The target is the curli assembly protein CsgC from Hyphomicrobiales, or possibly one domain of it.

Target sequence: MRHAAALLVGLAAACGAGDAVAQDGGAVATPSIAIVPTEAGVQITASAVGLGVAEIEGSVEIDRTGGSGTVTTRQNRTLKLSAGQSQDIARTALSLAKGDRISIRVVLRQGGRVVGKAEVSSGEP

The binder is a 125-residue nanobody, numbered sequentially rather than by an antibody scheme.

Starting design: DVQLVESGGGSVQAGGSLRLSCAASGKTSSISVMGWFRQAPGKEREGVAAGLRGFDMLYYADSVKGRFTVSLDNAENTVYLQMNSLKPEDTALYYCAAARVLRVPVLRPSNWDYWGQGTQVTVSS

Co-folded model of the target and the binder:
Amino acid sequence: MRHAAALLVGLAAACGAGDAVAQDGGAVATPSIAIVPTEAGVQITASAVGLGVAEIEGSVEIDRTGGSGTVTTRQNRTLKLSAGQSQDIARTALSLAKGDRISIRVVLRQGGRVVGKAEVSSGEP
Amino acid sequence: DVQLVESGGGSVQAGGSLRLSCAASGKTSSISVMGWFRQAPGKEREGVAAGLRGFDMLYYADSVKGRFTVSLDNAENTVYLQMNSLKPEDTALYYCAAARVLRVPVLRPSNWDYWGQGTQVTVSS
């Protein structure tokens, strides 16, 4: 009887609208995205909350497309976290007009290994 | 300090349509996001749809994409849920919700500050 190798990668994007994904190696930190409307658009705060003492690398990619033009930003930060501690990876103000689309992706890494993801984007037409 | 009142629930046969409304009152200027959750008997409350006030940032559960449309009327402090092509699986108590800040995962109940009493939607086969 051949045992089918479990080739299933344990990575699951918990995707509903921007669900955070806890990944391989156990939960080290939790990514967070907060969005607040401003007069001309939005303020986006990407952060990480530690689940224990850890040093992680956080990266944030933000894309805006549409009539206002295309903006792509990428920001990275190394964070030293303790349990329950939140630190910002990036804080970005971005203009938005009607019809623009925005996508925000946060990835947390420890030693090159992904330990957290969060994603949010504007709805489809 | 914010009150939410849902309306528009009822009974409909599968394939039918319903439109839910939720009016916010009180300190509504502090609300940045409004949306809809639902809870079927014996199940946990789940997110359905949400939108950031003033912008085209809409979010849907995978199970309702293409069938449901959320919309916000900022002048009336009202969020709507247009439900088309209803299925028996959509039967639930539907809750309006609001939050001061849009947080990811957007459709996670713990990320929301204010809740309505709920309106029943029943879809018969």
């Amino acid at each position: 009887m051949r045992h089918a190798a479990a080739l299933l990668v344990g990575l699951a994007a918990a995707c509903g609208a921007g669900d955070a994904v806890a990944q391989d190696g156990g939960a080290v930190a939790t990514p967070s995205i907060a969005i607040v409307p401003t007069e001309a658009g939005v303020q986006i705060t990407a952060s990480a909350v530690g689940l224990g003492v850890a040093e992680i690398e956080g990266s944030v990619e933000i894309d805006r497309t549409g009539g206002s033009g295309t903006v792509t930003t990428r920001q990275n930060r190394t964070l030293k976290l303790s349990a329950g501690q939140s630190q910002d990876i990036a804080r970005t103000a971005l203009s938005l007009a009607k019809g623009d689309r925005i996508s925000i992706r946060v990835v947390l890494r420890q030693g090159g290994r992904v330990v957290g993801k969060a994603e949010v984007s504007s709805g489809e037409p | 300090d914010v009150q939410l009142v849902e309306s528009g629930g009822g009974s409909v046969q599968a394939g039918g349509s319903l439109r839910l409304s939720c009016a916010a009152s009180g300190k509504t200027s502090s609300i940045s996001v409004m949306g809809w959750f639902r809870q079927a008997p014996g199940k946990e409350r789940e997110g359905v749809a949400a939108g950031l006030r003033g912008f085209d940032m809409l979010y849907y559960a995978d199970s309702v994409k293409g069938r449901f449309t959320v919309s916000l009327d900022n002048a009336e402090n009202t969020v709507y849920l247009q439900m088309n092509s209803l299925k028996p699986e959509d039967t639930a108590l539907y809750y309006c919700a609001a939050a001061r800040v849009l947080r990811v995962p957007v459709l996670r109940p713990s990320n929301w500050d204010y809740w309505g009493q709920g309106t029943q939607v029943t879809v018969s086969s």

The site includes the target's strand segments Pro31–Pro37 and Ala118–Ser121 and the loops beside them. All structures and changes in binding here come from computation, not experiment. Each mutant is made from, and compared with, the best design so far, called the template.

Problem: Predict the effect of Pro105Lys on complex formation with the target.

Solution: Complex formation is predicted to be favoured. In CDR3, proline lies against target Gly18, whereas lysine reaches Ala22. The pose shifts: binder Val104 gains contact with target Ser32, and binder Leu58 loses its backbone hydrogen bond to Gly123. Removing proline's rigid ring may let the loop settle differently. This mutant becomes the template.

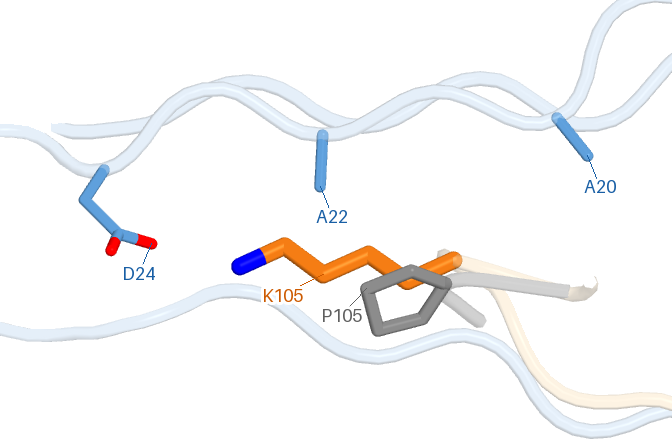
Pro105Lys near target Ala20, Ala22 and Asp24, with the old binder overlaid on the new pose, the old side chain gray, the new one orange and target residues blue. Each close-up shows one of several predicted models, with close polar atoms joined by dashes; only those that persist from model to model count as bonds in the text.

Problem: Is binding to the target enhanced by Phe55His/Tyr59Phe?

Solution: Yes, predicted binding is greatly enhanced. In CDR2, Phe55 rests on target Pro37, Gly41, Val42 and Leu96, while histidine hydrogen-bonds to the backbone of Thr38 and Gly41, a plausible fit for a polar ring beside a loop. Position 59 gives up target Gly18–Ala20 and a hydrogen bond to the Ser121 backbone, packing instead along Val120–Ser122. The pose shifts, restoring binder Leu58's bond to Gly123. Neither edit can be credited alone, and both are carried forward.

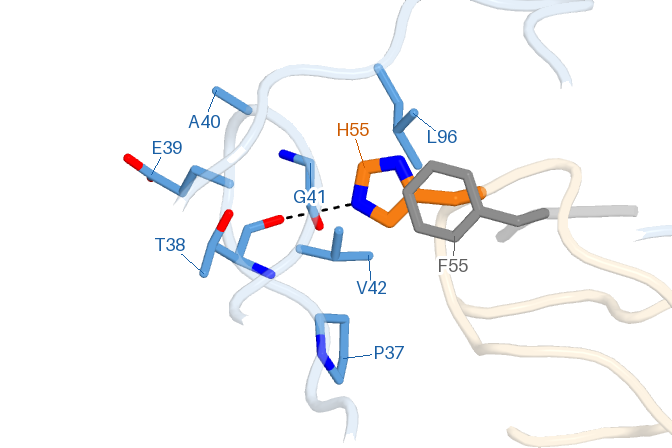
Phe55His beside target Pro37–Val42 and Leu96.

Problem: Does Val101Ile/Val104Gln weaken binding?

Solution: No, it is predicted to strengthen it. In CDR3, position 101 keeps target Ala34 but loses Val36. Val104 touches target Ala17, Ala118 and Val120 and pairs backbones with Ile33; glutamine hydrogen-bonds to the backbone of Pro31 and Ile33 and rests on Ser32 and Ala118. Binder Arg103 also gains a hydrogen bond to target Ser32. An amide may suit this exposed strand backbone, though the edits are not separated. Both join the template.

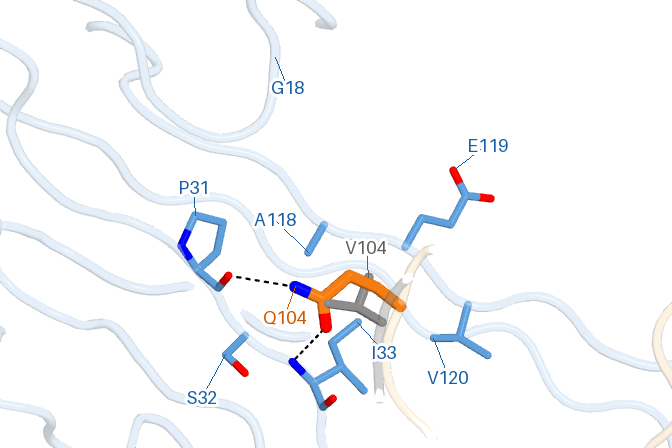
Val104Gln among target Pro31–Ile33 and Ala118–Val120.

Problem: Would Leu58Ile/Phe59Leu help or hurt the interaction?

Solution: It is expected to hurt. Position 58 keeps its backbone bond to target Gly123, but Leu59 touches only Ser121, where phenylalanine spans Val120–Ser122. Losing the broad ring may be the cost, although Ile58 could contribute. The template stands.

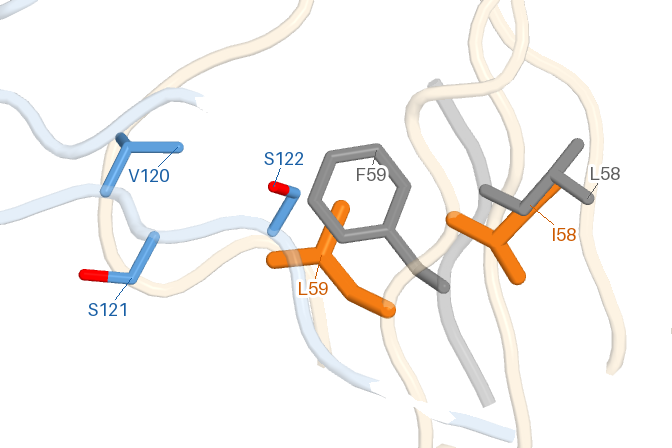
Leu58Ile/Phe59Leu with target Val120, Ser121 and Ser122.

Problem: Is the effect of Arg103Phe on affinity positive, negative or null?

Solution: Essentially null, by prediction. Arginine's hydrogen bond to target Ser32 gives way to a ring against Ala34, and binder Gln104 gains backbone pairing with Ile33. The gains and losses may cancel. The template keeps arginine.

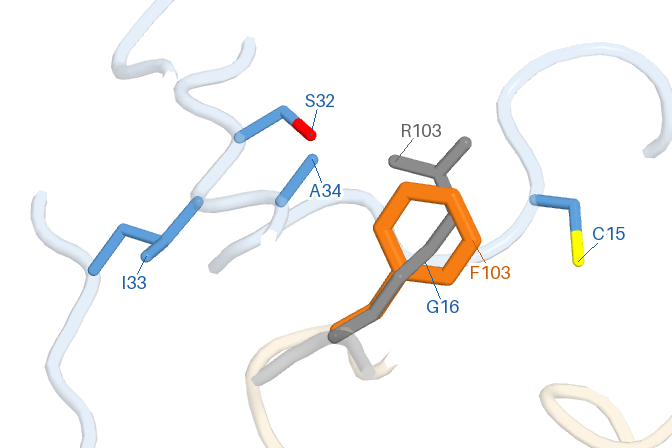
Arg103Phe near target Ser32, Ile33 and Ala34.

Problem: Does Ser32Ala/Val106Ile hold onto the target as well as before?

Solution: Yes, about as well in the model. Binder position 32, in CDR1, meets target Pro37 with either side chain. In CDR3, Val106 only grazes target Val120, and isoleucine finds no stable partner. With so little altered at the interface, a tie is reasonable. Neither edit is kept.

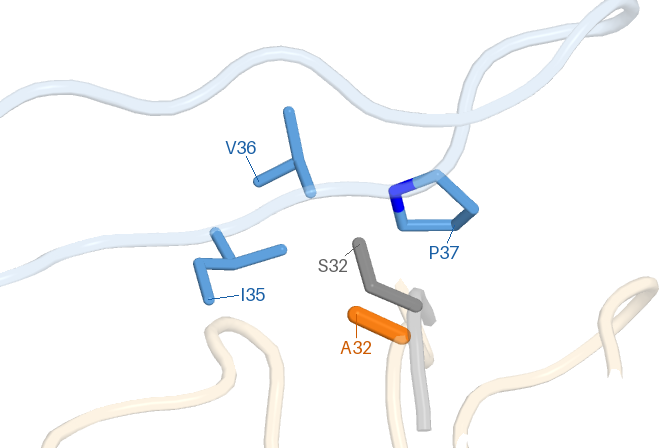
Binder Ser32Ala beside target Ile35–Pro37.

Problem: Predict how Leu102Phe affects complex formation.

Solution: Complex formation is predicted to be strongly disfavoured. Both side chains sit on target Ile35 and Val120, and the backbone pairing with Ile35 survives, so these contacts do not explain the drop. Despite some new contacts elsewhere, binder Ile101 loses Ala34 and Arg103 loses its bond to target Ser32, suggesting that the bulkier ring disturbs its neighbours. Leucine stays.

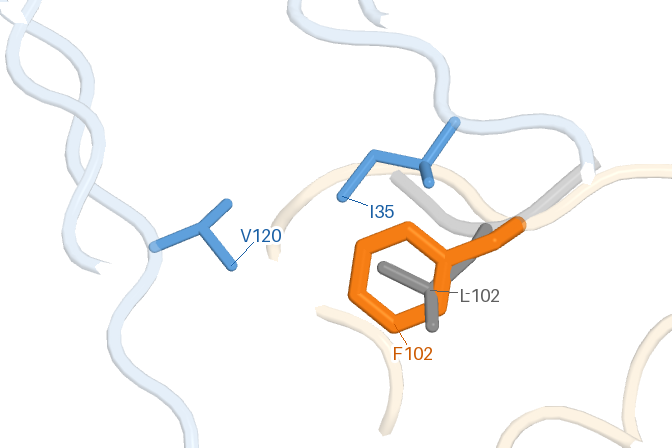
Leu102Phe with target Ile35 and Val120.

Problem: Is binding enhanced by Leu58Thr?

Solution: No, predicted binding is essentially unaltered. Threonine retains the backbone pairing with target Gly123 and adds another hydrogen bond to that residue's backbone. The extra bond may merely replace one to water. The template is unchanged.

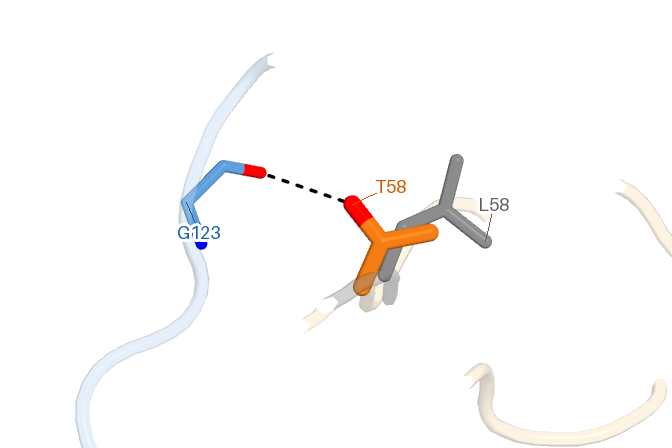
Leu58Thr beside target Gly123.

Problem: Does Leu52Trp/Phe59Tyr weaken binding?

Solution: Yes, it is predicted to weaken it greatly. In CDR2, leucine touches target Pro37, whereas tryptophan lies on Ile35, Val42 and Leu96. Tyr59 trades packing along Val120–Ser122 for a hydrogen bond to the Ser121 backbone. The pose shifts, and binder His55 loses its bonds to Thr38 and Gly41. The large indole may displace it, but tyrosine could share the blame. Both edits are dropped.

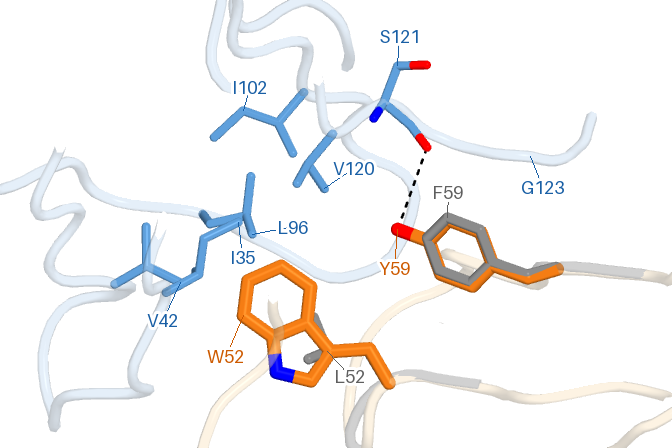
Leu52Trp/Phe59Tyr near target Ile35, Val42, Leu96, Val120 and Ser121, with the old binder overlaid on the new pose.

Problem: Would binder Ser32Ala alone help or hurt?

Solution: Neither, according to the prediction. Alanine still meets target Pro37, so serine's hydroxyl appears dispensable. Binder Met57 loses contact with Ser122 at no evident cost. The template keeps serine.

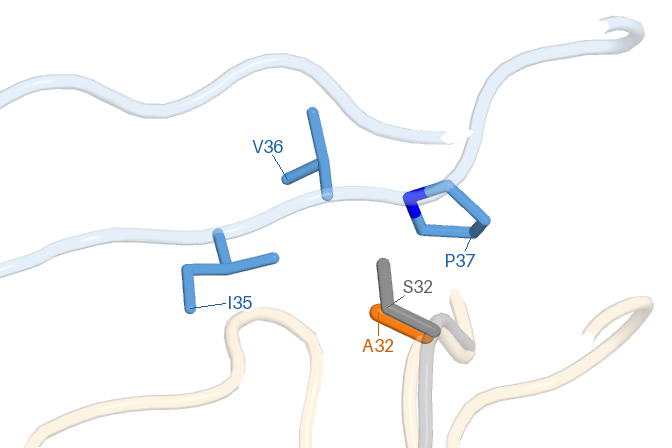
Binder Ser32Ala with target Ile35, Val36 and Pro37.

Problem: Is the effect of Leu52Phe/Ile101Leu on affinity positive, negative or null?

Solution: The predicted effect is strongly negative. Phe52 adds target Ile35, Val36 and Val42 to the Pro37 contact, while position 101 moves from Ala34 to Val36. More contact need not mean a better fit. Both mutants with an aromatic at 52 fare badly, hinting at crowding, though each carries a second edit. The template stands.

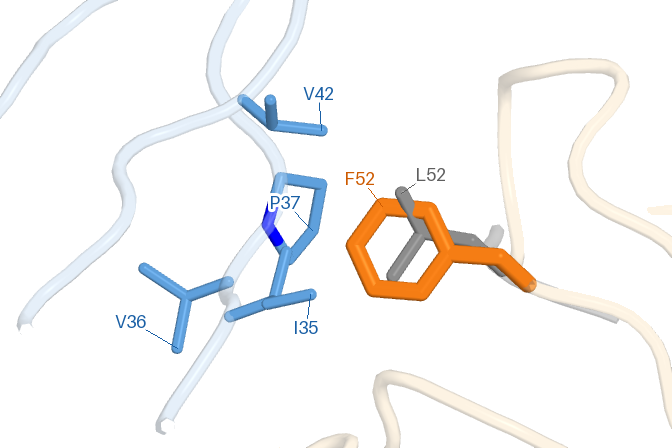
Leu52Phe against target Ile35–Pro37 and Val42.

Problem: Does binder Ser32Asn hold on as well as before?

Solution: Yes, it is expected to hold about as well. Like serine and alanine, asparagine rests on target Pro37, whose ring offers its amide no hydrogen-bonding partner. The edit is not kept.

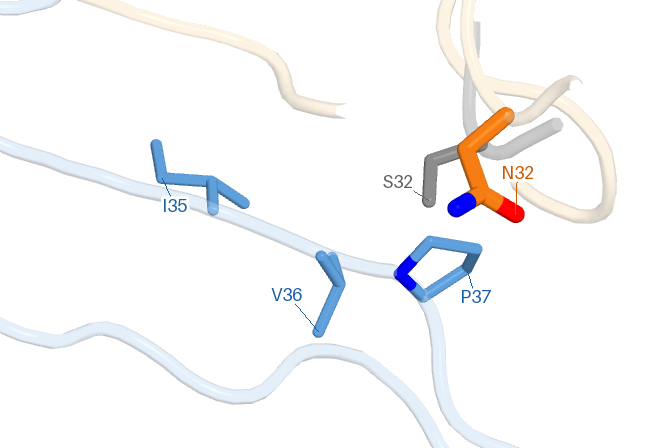
Binder Ser32Asn near target Ile35–Pro37.

Problem: Predict the effect of Leu58Ile/Arg103Ala on complex formation.

Solution: Complex formation is predicted to be disfavoured. Ile58 preserves the backbone bond to target Gly123. Ala103 loses the hydrogen bond to target Ser32 and only brushes Ile33 and Val120, so unlike phenylalanine it offers little in exchange. However, Leu58Ile appears in two weakened mutants and cannot be cleared. Neither edit is adopted.

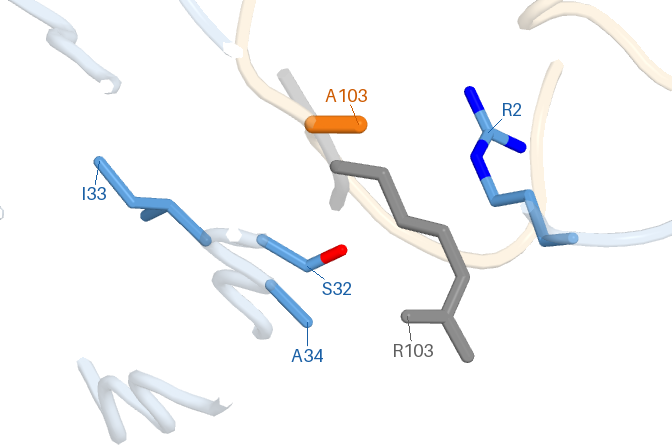
Arg103Ala near target Ser32–Ala34.

Problem: Is binding enhanced by Leu58Arg?

Solution: No, modelled binding is essentially unaltered. The bond to target Gly123 runs through the backbone, which probably explains why even a long, charged side chain is tolerated. Leucine remains.

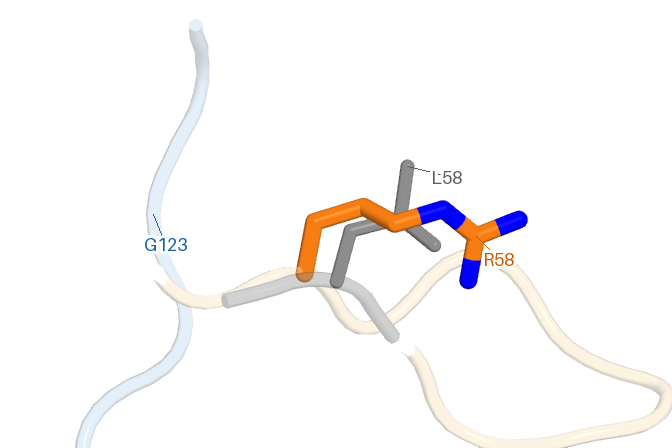
Leu58Arg beside target Gly123.

Problem: Does Leu58Val/Leu102Asp weaken binding?

Solution: Yes, the predicted loss is large. No reliable pose emerges, so the new contacts are unknown. Aspartate would put a charge where leucine covers the hydrophobic target residues Ile35 and Val120. That is the likelier cause, though Leu58Val is not tested alone. Both edits are dropped.

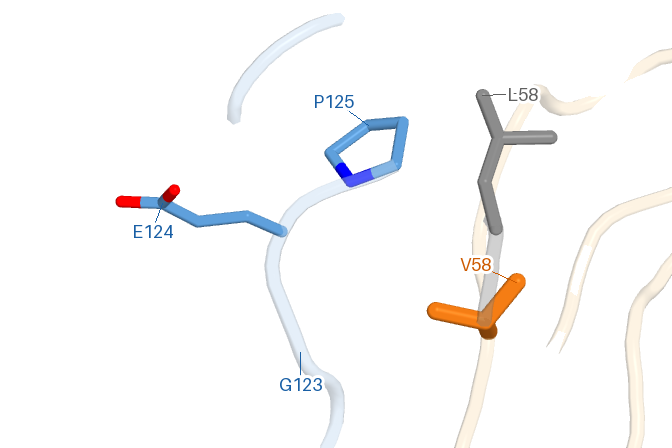
Leu58Val near target Gly123–Pro125.

The best design overall is Phe55His/Tyr59Phe/Val101Ile/Val104Gln/Pro105Lys, predicted to bind far better than the start. Its interface is modelled with confidence and includes a salt bridge from binder Lys105 to target Asp19.

Final sequence: DVQLVESGGGSVQAGGSLRLSCAASGKTSSISVMGWFRQAPGKEREGVAAGLRGHDMLFYADSVKGRFTVSLDNAENTVYLQMNSLKPEDTALYYCAAARILRQKVLRPSNWDYWGQGTQVTVSS

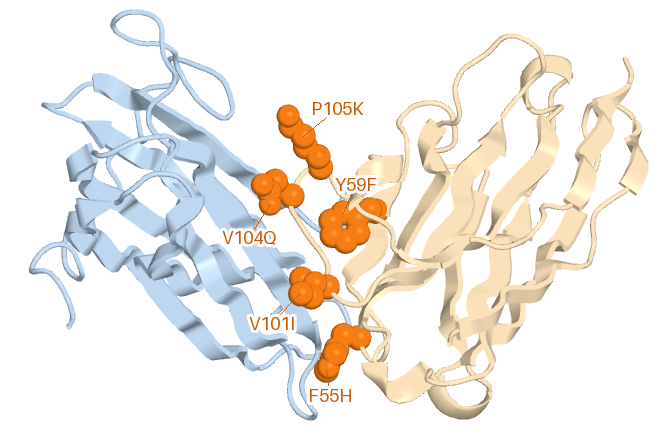
The whole final complex, with the target pale blue, the binder pale orange and side chains that differ from the start as orange spheres.

Against this target, the predictions favour a binder that combines hydrogen bonds to the target's backbone with closely fitted hydrophobic side chains. In CDR3, that means leucine at 102 over target Ile35 and Val120, and lysine at 105 near Asp19. Isoleucine at 101 on Ala34 and glutamine at 104 along Pro31–Ile33 are favoured as a pair. So, in CDR2, are histidine at 55 for the Thr38–Gly41 loop and phenylalanine at 59 along Val120–Ser122.

Binder position 32 accepts serine, alanine or asparagine, 58 accepts leucine, threonine or arginine, and 103 accepts arginine or phenylalanine. The clearest thing to avoid is phenylalanine at 102. On the evidence of paired edits, the predictions also discourage aspartate there, aromatics at 52, isoleucine at 58, leucine or tyrosine at 59, and alanine at 103.